# Mutating a minibinder against a DUF6950 protein

The target, a DUF6950 domain-containing protein from Sphingomonadaceae: MARLLTPAAACSSDAVAHELRHWSTLPFVDGETDCGLSVIAYVERVSGRVLTPRPRYAGKLGGQRFLKRRGGFVAFGDWALGQLGCARCAQPVRGDVGLVDLPGSGLTASLCLGMTAMSDQPWWAARAHFEVMVTAQVPVAAWRVEGDVQCLKP

The starting binder, 66 residues in four helices: MSEEERRERRRIPVEALLEFFDDLQKAKSKEEKKEAFEKFFDKLKEAGFKKAVRYFKKLYKKFLNQ

The site spans a target helix (A17, L20, R21, S24), strands bearing L113, W123 and V132 through A136, and loops carrying P103, M118 and E131. All structures and outcomes here come from computer prediction, with nothing measured at the bench.

Each design mutates the working design, the best so far, and only improvements carry forward.

## Q25K and F63V

Q: Do these mutations favour binding or disfavour it?

A: They are predicted to disfavour it. On helix 2, K25 sits closer against target C11. On helix 4, V63 still meets target M118, but may cover it less well than phenylalanine.

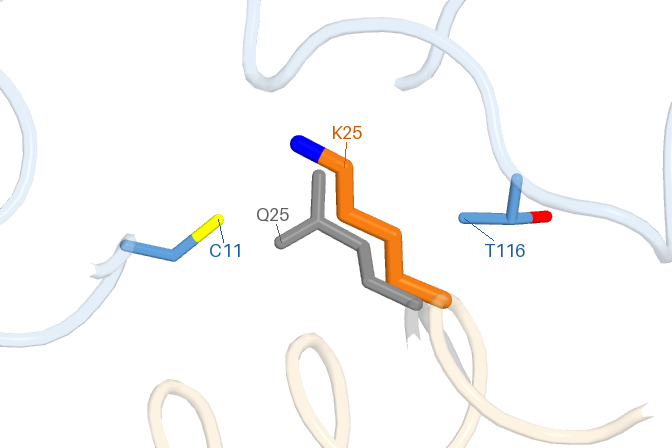
Q25K near target C11 and T116, with the old side chain gray, the new one orange and target residues blue. Each close-up shows one of several predicted models, with close polar atoms joined by dashes; the discussion ignores those that don't recur across predictions.

## V14Q and D22W

Q: How does predicted affinity change?

A: It holds steady, so neither mutation is kept. On helix 2, Q14 hydrogen-bonds to the target's L20 backbone and W22 meets its A8 and C11. The binder shifts and its R10 loses hydrogen bonds, perhaps cancelling those gains.

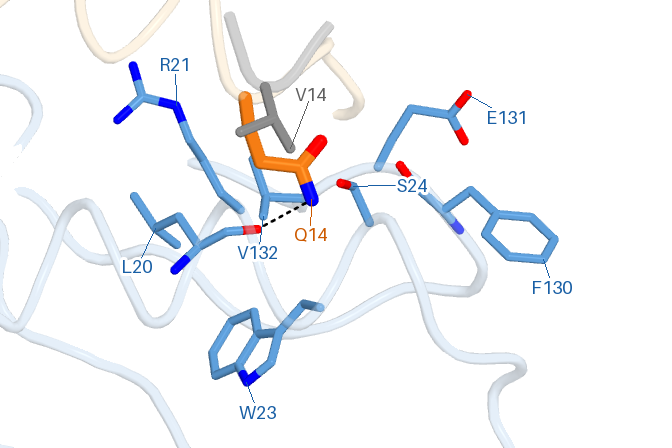
V14Q among target L20, R21, S24 and V132.

## F21G and Q66E

Q: Is this variant predicted to strengthen or weaken binding?

A: It is predicted to strengthen it, and becomes the working design. Removing the helix 2 ring gives up packing against target L113, T116 and W123, but binder F20 now reaches target M118, and binder L59 reaches target A136. Terminal E66 makes no lasting contact. Glycine may let its neighbours settle closer, though neither mutation is tested alone.

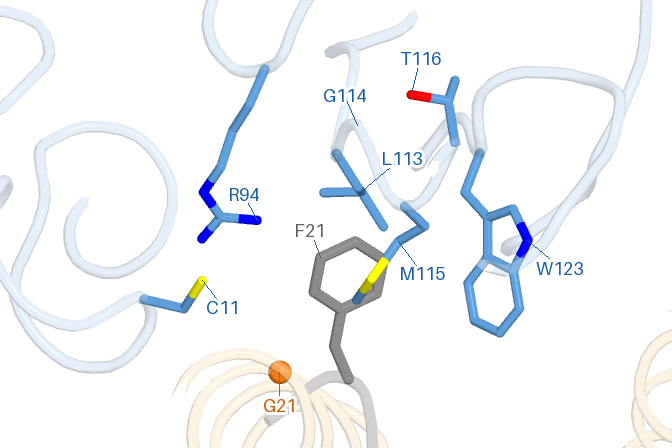
F21G beside target L113, T116 and W123.

## G21F and Q25K

Q: Would this variant bind less well than the working design?

A: Yes, less well, as modelled. The restored ring regains target L113, T116 and W123, while binder F20 loses target M118. K25 only grazes the target, as glutamine does. Bulk at position 21 may cost better packing nearby.

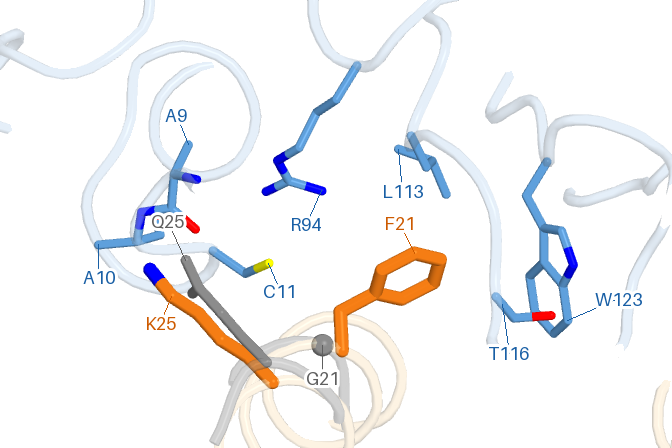
G21F and Q25K near target C11, L113 and W123.

## K33M and F49I

Q: Do these mutations reduce affinity?

A: Yes, computed affinity seems to decrease. M33 on helix 3 only brushes target M118, and loop residue 49 loses its faint touch on target E131. Such small contact changes don't explain the drop.

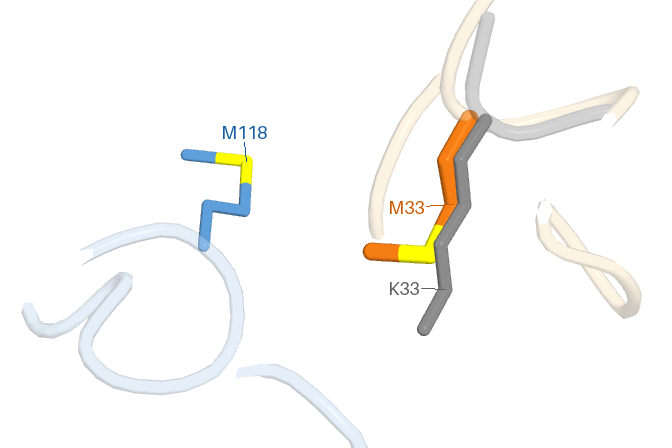
K33M beside target M118.

## R10S and Y55L

Q: Is this variant a weaker or stronger partner?

A: Much weaker, by prediction. On helix 4, Y55 hydrogen-bonds to target T135 and the A136 backbone, which leucine's side chain cannot do. That loss probably outweighs the new bond from S10, on helix 1, to the target's S24 backbone.

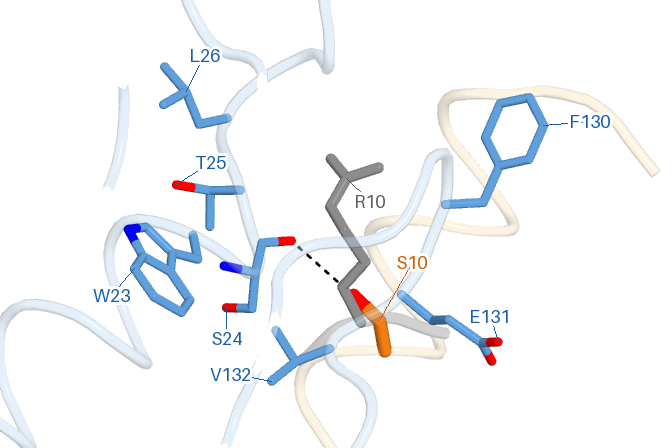
R10S near target S24 and V132.

## L17F and L24N

Q: Is binding favoured or disfavoured?

A: Strongly disfavoured in the model. On helix 2, F17 adds contact with target W123, but polar N24 loses leucine's snug fit against target M118. The binder shifts, suggesting crowding at 17, lost hydrophobic contact at 24, or both.

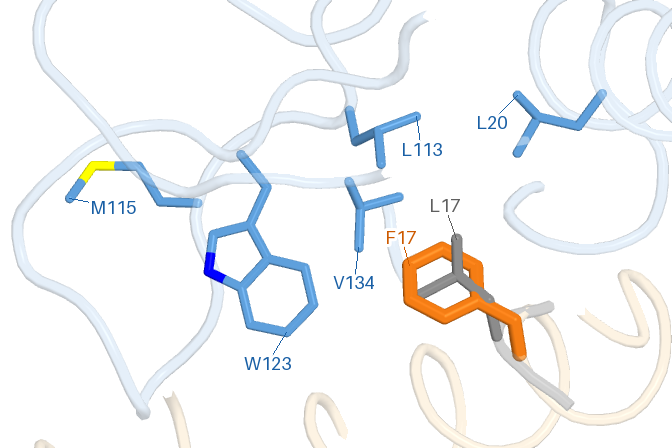
L17F among target L113, W123 and V134.

## D22Y and F56H

Q: What happens to predicted affinity?

A: It falls sharply. Y22 loses aspartate's hydrogen bond to target S12. On helix 4, H56 keeps target V134 but loses W123, and the binder moves. Smaller, more polar histidine may suit this greasy patch poorly.

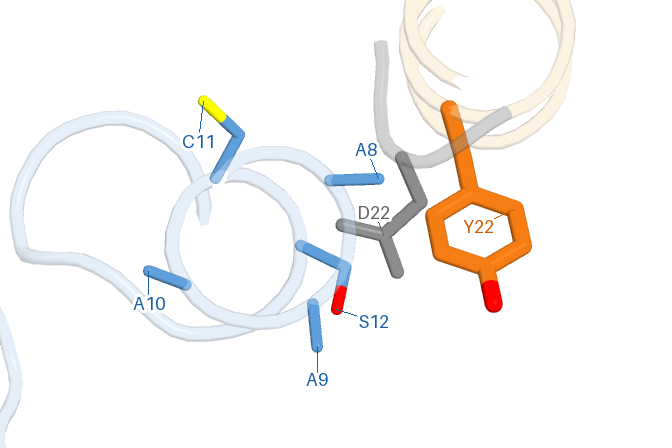
D22Y near target A8 and S12.

## Q25S and F56E

Q: Should this pair strengthen or weaken binding?

A: It is predicted to weaken it greatly. Position 25 stays peripheral, while E56 loses target W123 and puts a charge against nonpolar V134. Again the binder shifts and its Y55 loses the bond to target A136, pointing to the missing ring as a shared cause.

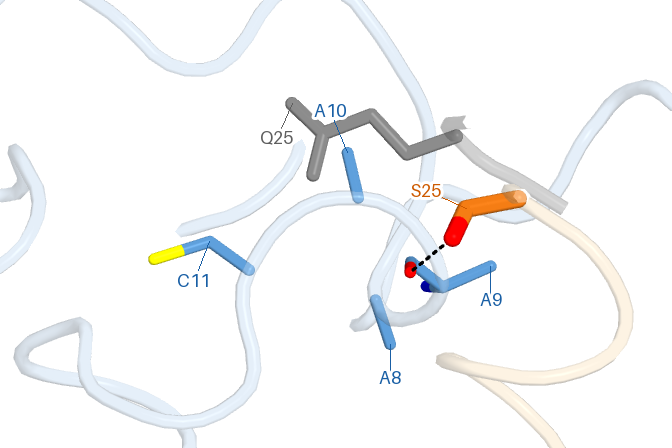
Q25S beside target A8 through C11.

## E15W and Y55L

Q: Would this design bind less well?

A: Yes, it is expected to bind far less well. The mutations remove helix 2's salt bridge to target R21 and the tyrosine that bonds to target T135 and A136. The variant cannot be placed reliably, so its contacts are unknown.

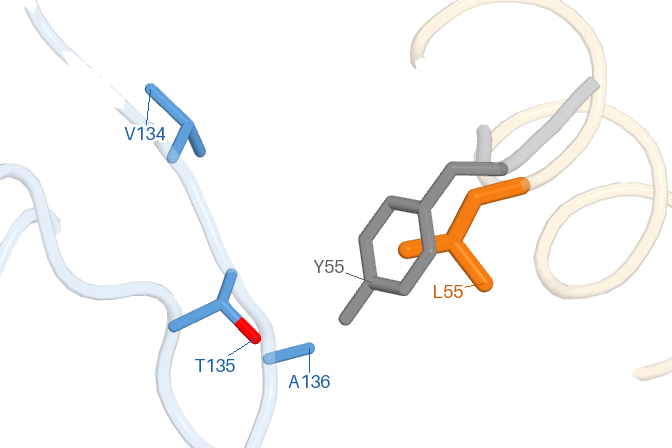
Y55L, laid onto the earlier design's pose, near target V134, T135 and A136.

## Q25K and K51R

Q: Does this pair lower affinity?

A: No, predicted affinity seems to increase, and both mutations join the working design. Neither K25 nor R51, on helix 4, touches the target consistently. Binder R10 gains packing against target V134, but the contacts offer no direct explanation. Q25K also appears in earlier losing pairs, so its own effect is unclear.

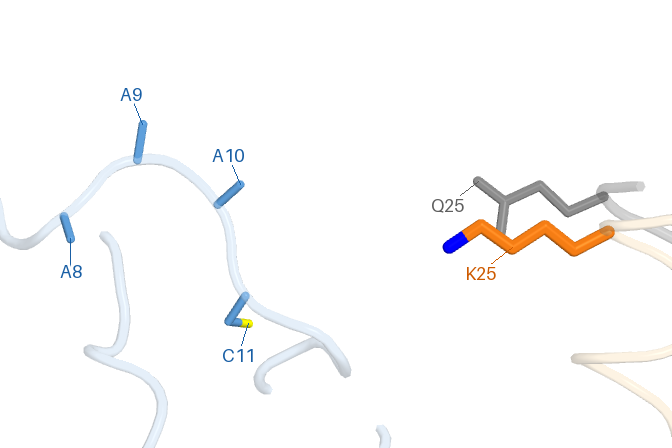
Q25K near target A8 through C11.

## R7K and L64I

Q: Do these make a weaker or stronger partner?

A: Weaker, the prediction suggests. K7 on helix 1 still meets target M133, and position 64 on helix 4 stays off the interface. The cost may be indirect: binder R10 loses packing against target P103 and V134, and binder R11 against target M133.

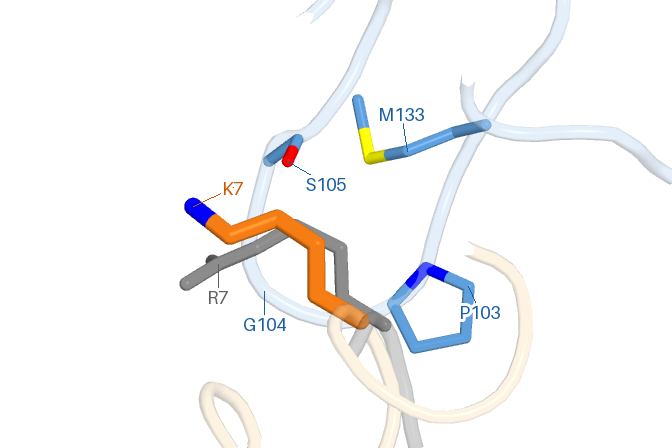
R7K near target P103 and M133.

## L17D and G21F

Q: Does this combination favour binding or disfavour it?

A: It heavily disfavours modelled binding. D17 loses target L113 and brings a charge to a hydrophobic surface, probably a costly place to shed water. F21 again presses against target L113 and W123. The binder shifts, and helix 1 loses contacts with target P103 and M133.

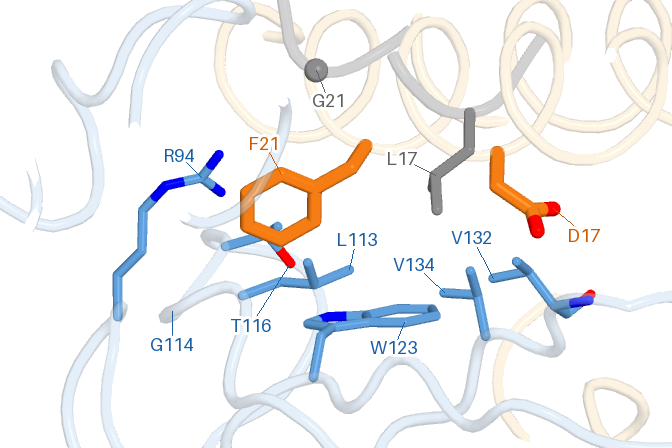
L17D and G21F among target L113, W123 and V134.

## E15L and L59Y

Q: How does predicted affinity respond?

A: It drops steeply. L15 cannot form the salt bridge to target R21. On helix 4, Y59 keeps target W123 and A136 and adds S119, but binder Y55 loses its hydrogen bonds, perhaps displaced by its larger neighbour.

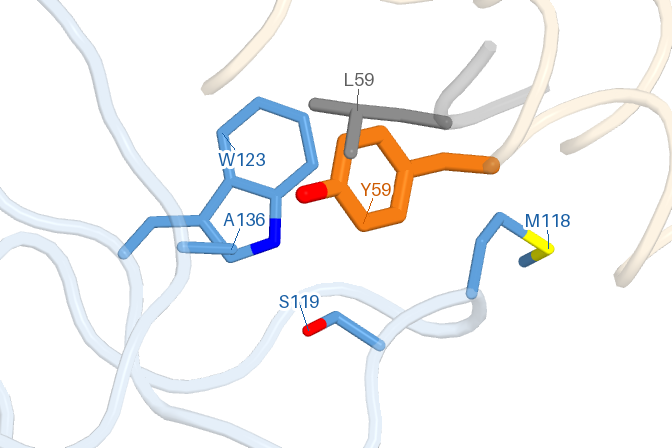
L59Y beside target S119, W123 and A136.

## R11Q and E66D

Q: Is binding predicted to strengthen or weaken?

A: It is predicted to weaken markedly. In the loop after helix 1, Q11 trades a salt bridge with target E131 for a hydrogen bond to its backbone, and helix 1 loses contacts. D66, like glutamate, sits near the target's negative D120, so the lost positive charge seems the likelier cause.

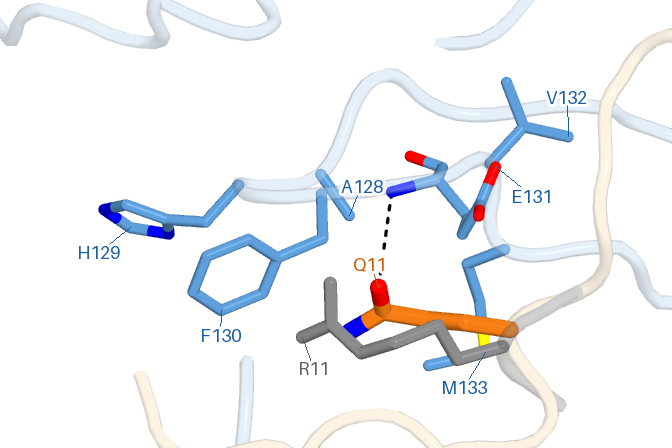
R11Q near target A128, E131 and M133.

## R11F and V14W

Q: Would this variant bind less well than the working design?

A: Yes, far less well in the model. F11 still lies against target E131 and M133, but without the salt bridge. W14 exchanges target S24 for R21, and its bulk may drive the accompanying shift of the binder.

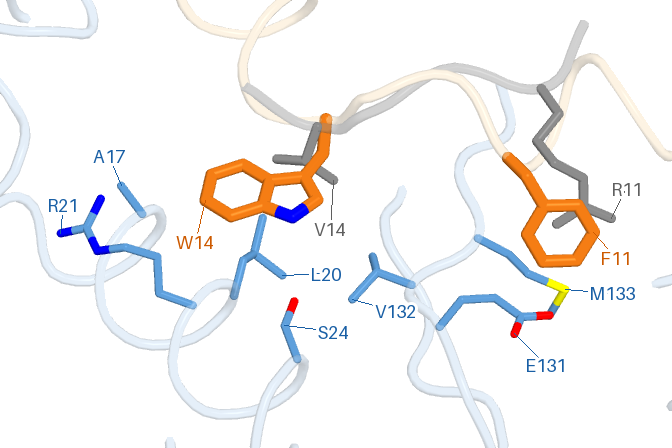
R11F and V14W near target L20, R21 and E131, with the old binder laid onto the new pose.

## F40K and F49I

Q: Do these mutations reduce affinity?

A: Yes, computed affinity seems to decrease greatly. Position 40 on helix 3 has no stable target contact either way, and I49 still meets target E131. Yet the binder moves and helix 1 changes partners. The phenylalanines may support the binder's own fold, though these contacts cannot show that.

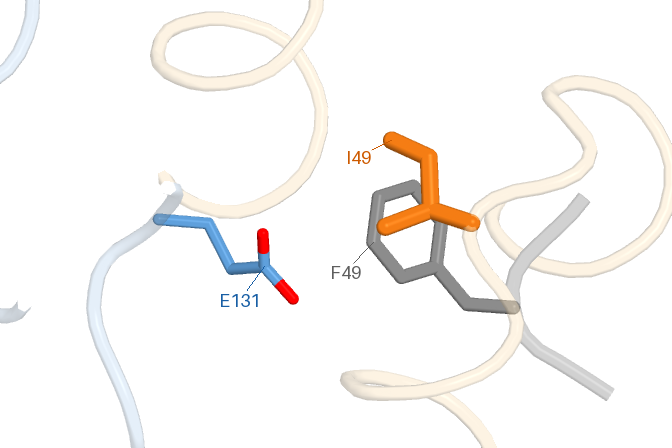
F49I beside target E131.

## The resulting design: F21G, Q25K, K51R and Q66E

The best design overall: MSEEERRERRRIPVEALLEFGDDLKKAKSKEEKKEAFEKFFDKLKEAGFKRAVRYFKKLYKKFLNE

It is predicted to bind far better than the starting binder, with a confidently modelled interface.

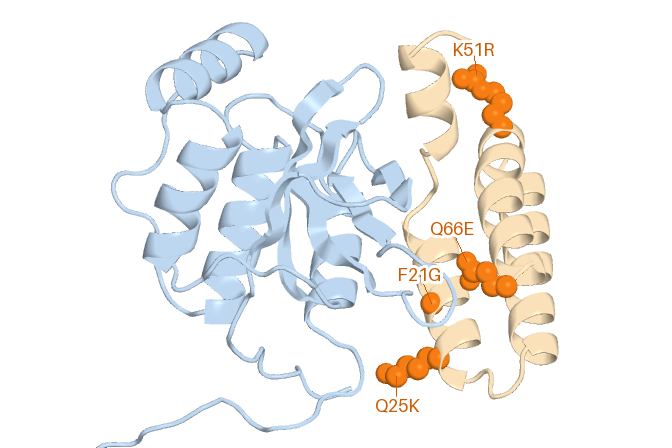
The final complex, target pale blue and binder pale orange, with side chains that differ from the start as orange spheres.

## What this target wants

The predictions favour a hydrophobic centre. Binder L17, F20, F56 and L59 cover the target's L113, W123, V134 and A136. Binder L24, F37 and F63 gather around target M118, while binder V14 and L18 rest against the target helix.

Around that centre, they favour matched polar groups: binder E15 opposite target R21, binder R11 opposite target E131, and a tyrosine at 55 bonding to target T135 and A136. The backbones of binder R10 and I12 also pair with the target strand at V134 and V132.

Because the mutations come in pairs, individual lessons remain inferences. Still, the predictions favour glycine over phenylalanine at binder position 21, and keeping the rings at 40 and 49. They argue against polar or charged side chains at 17, 24 and 56, large aromatics at 14, 17 and 59, and giving up either salt bridge or the hydrogen bonds of Y55.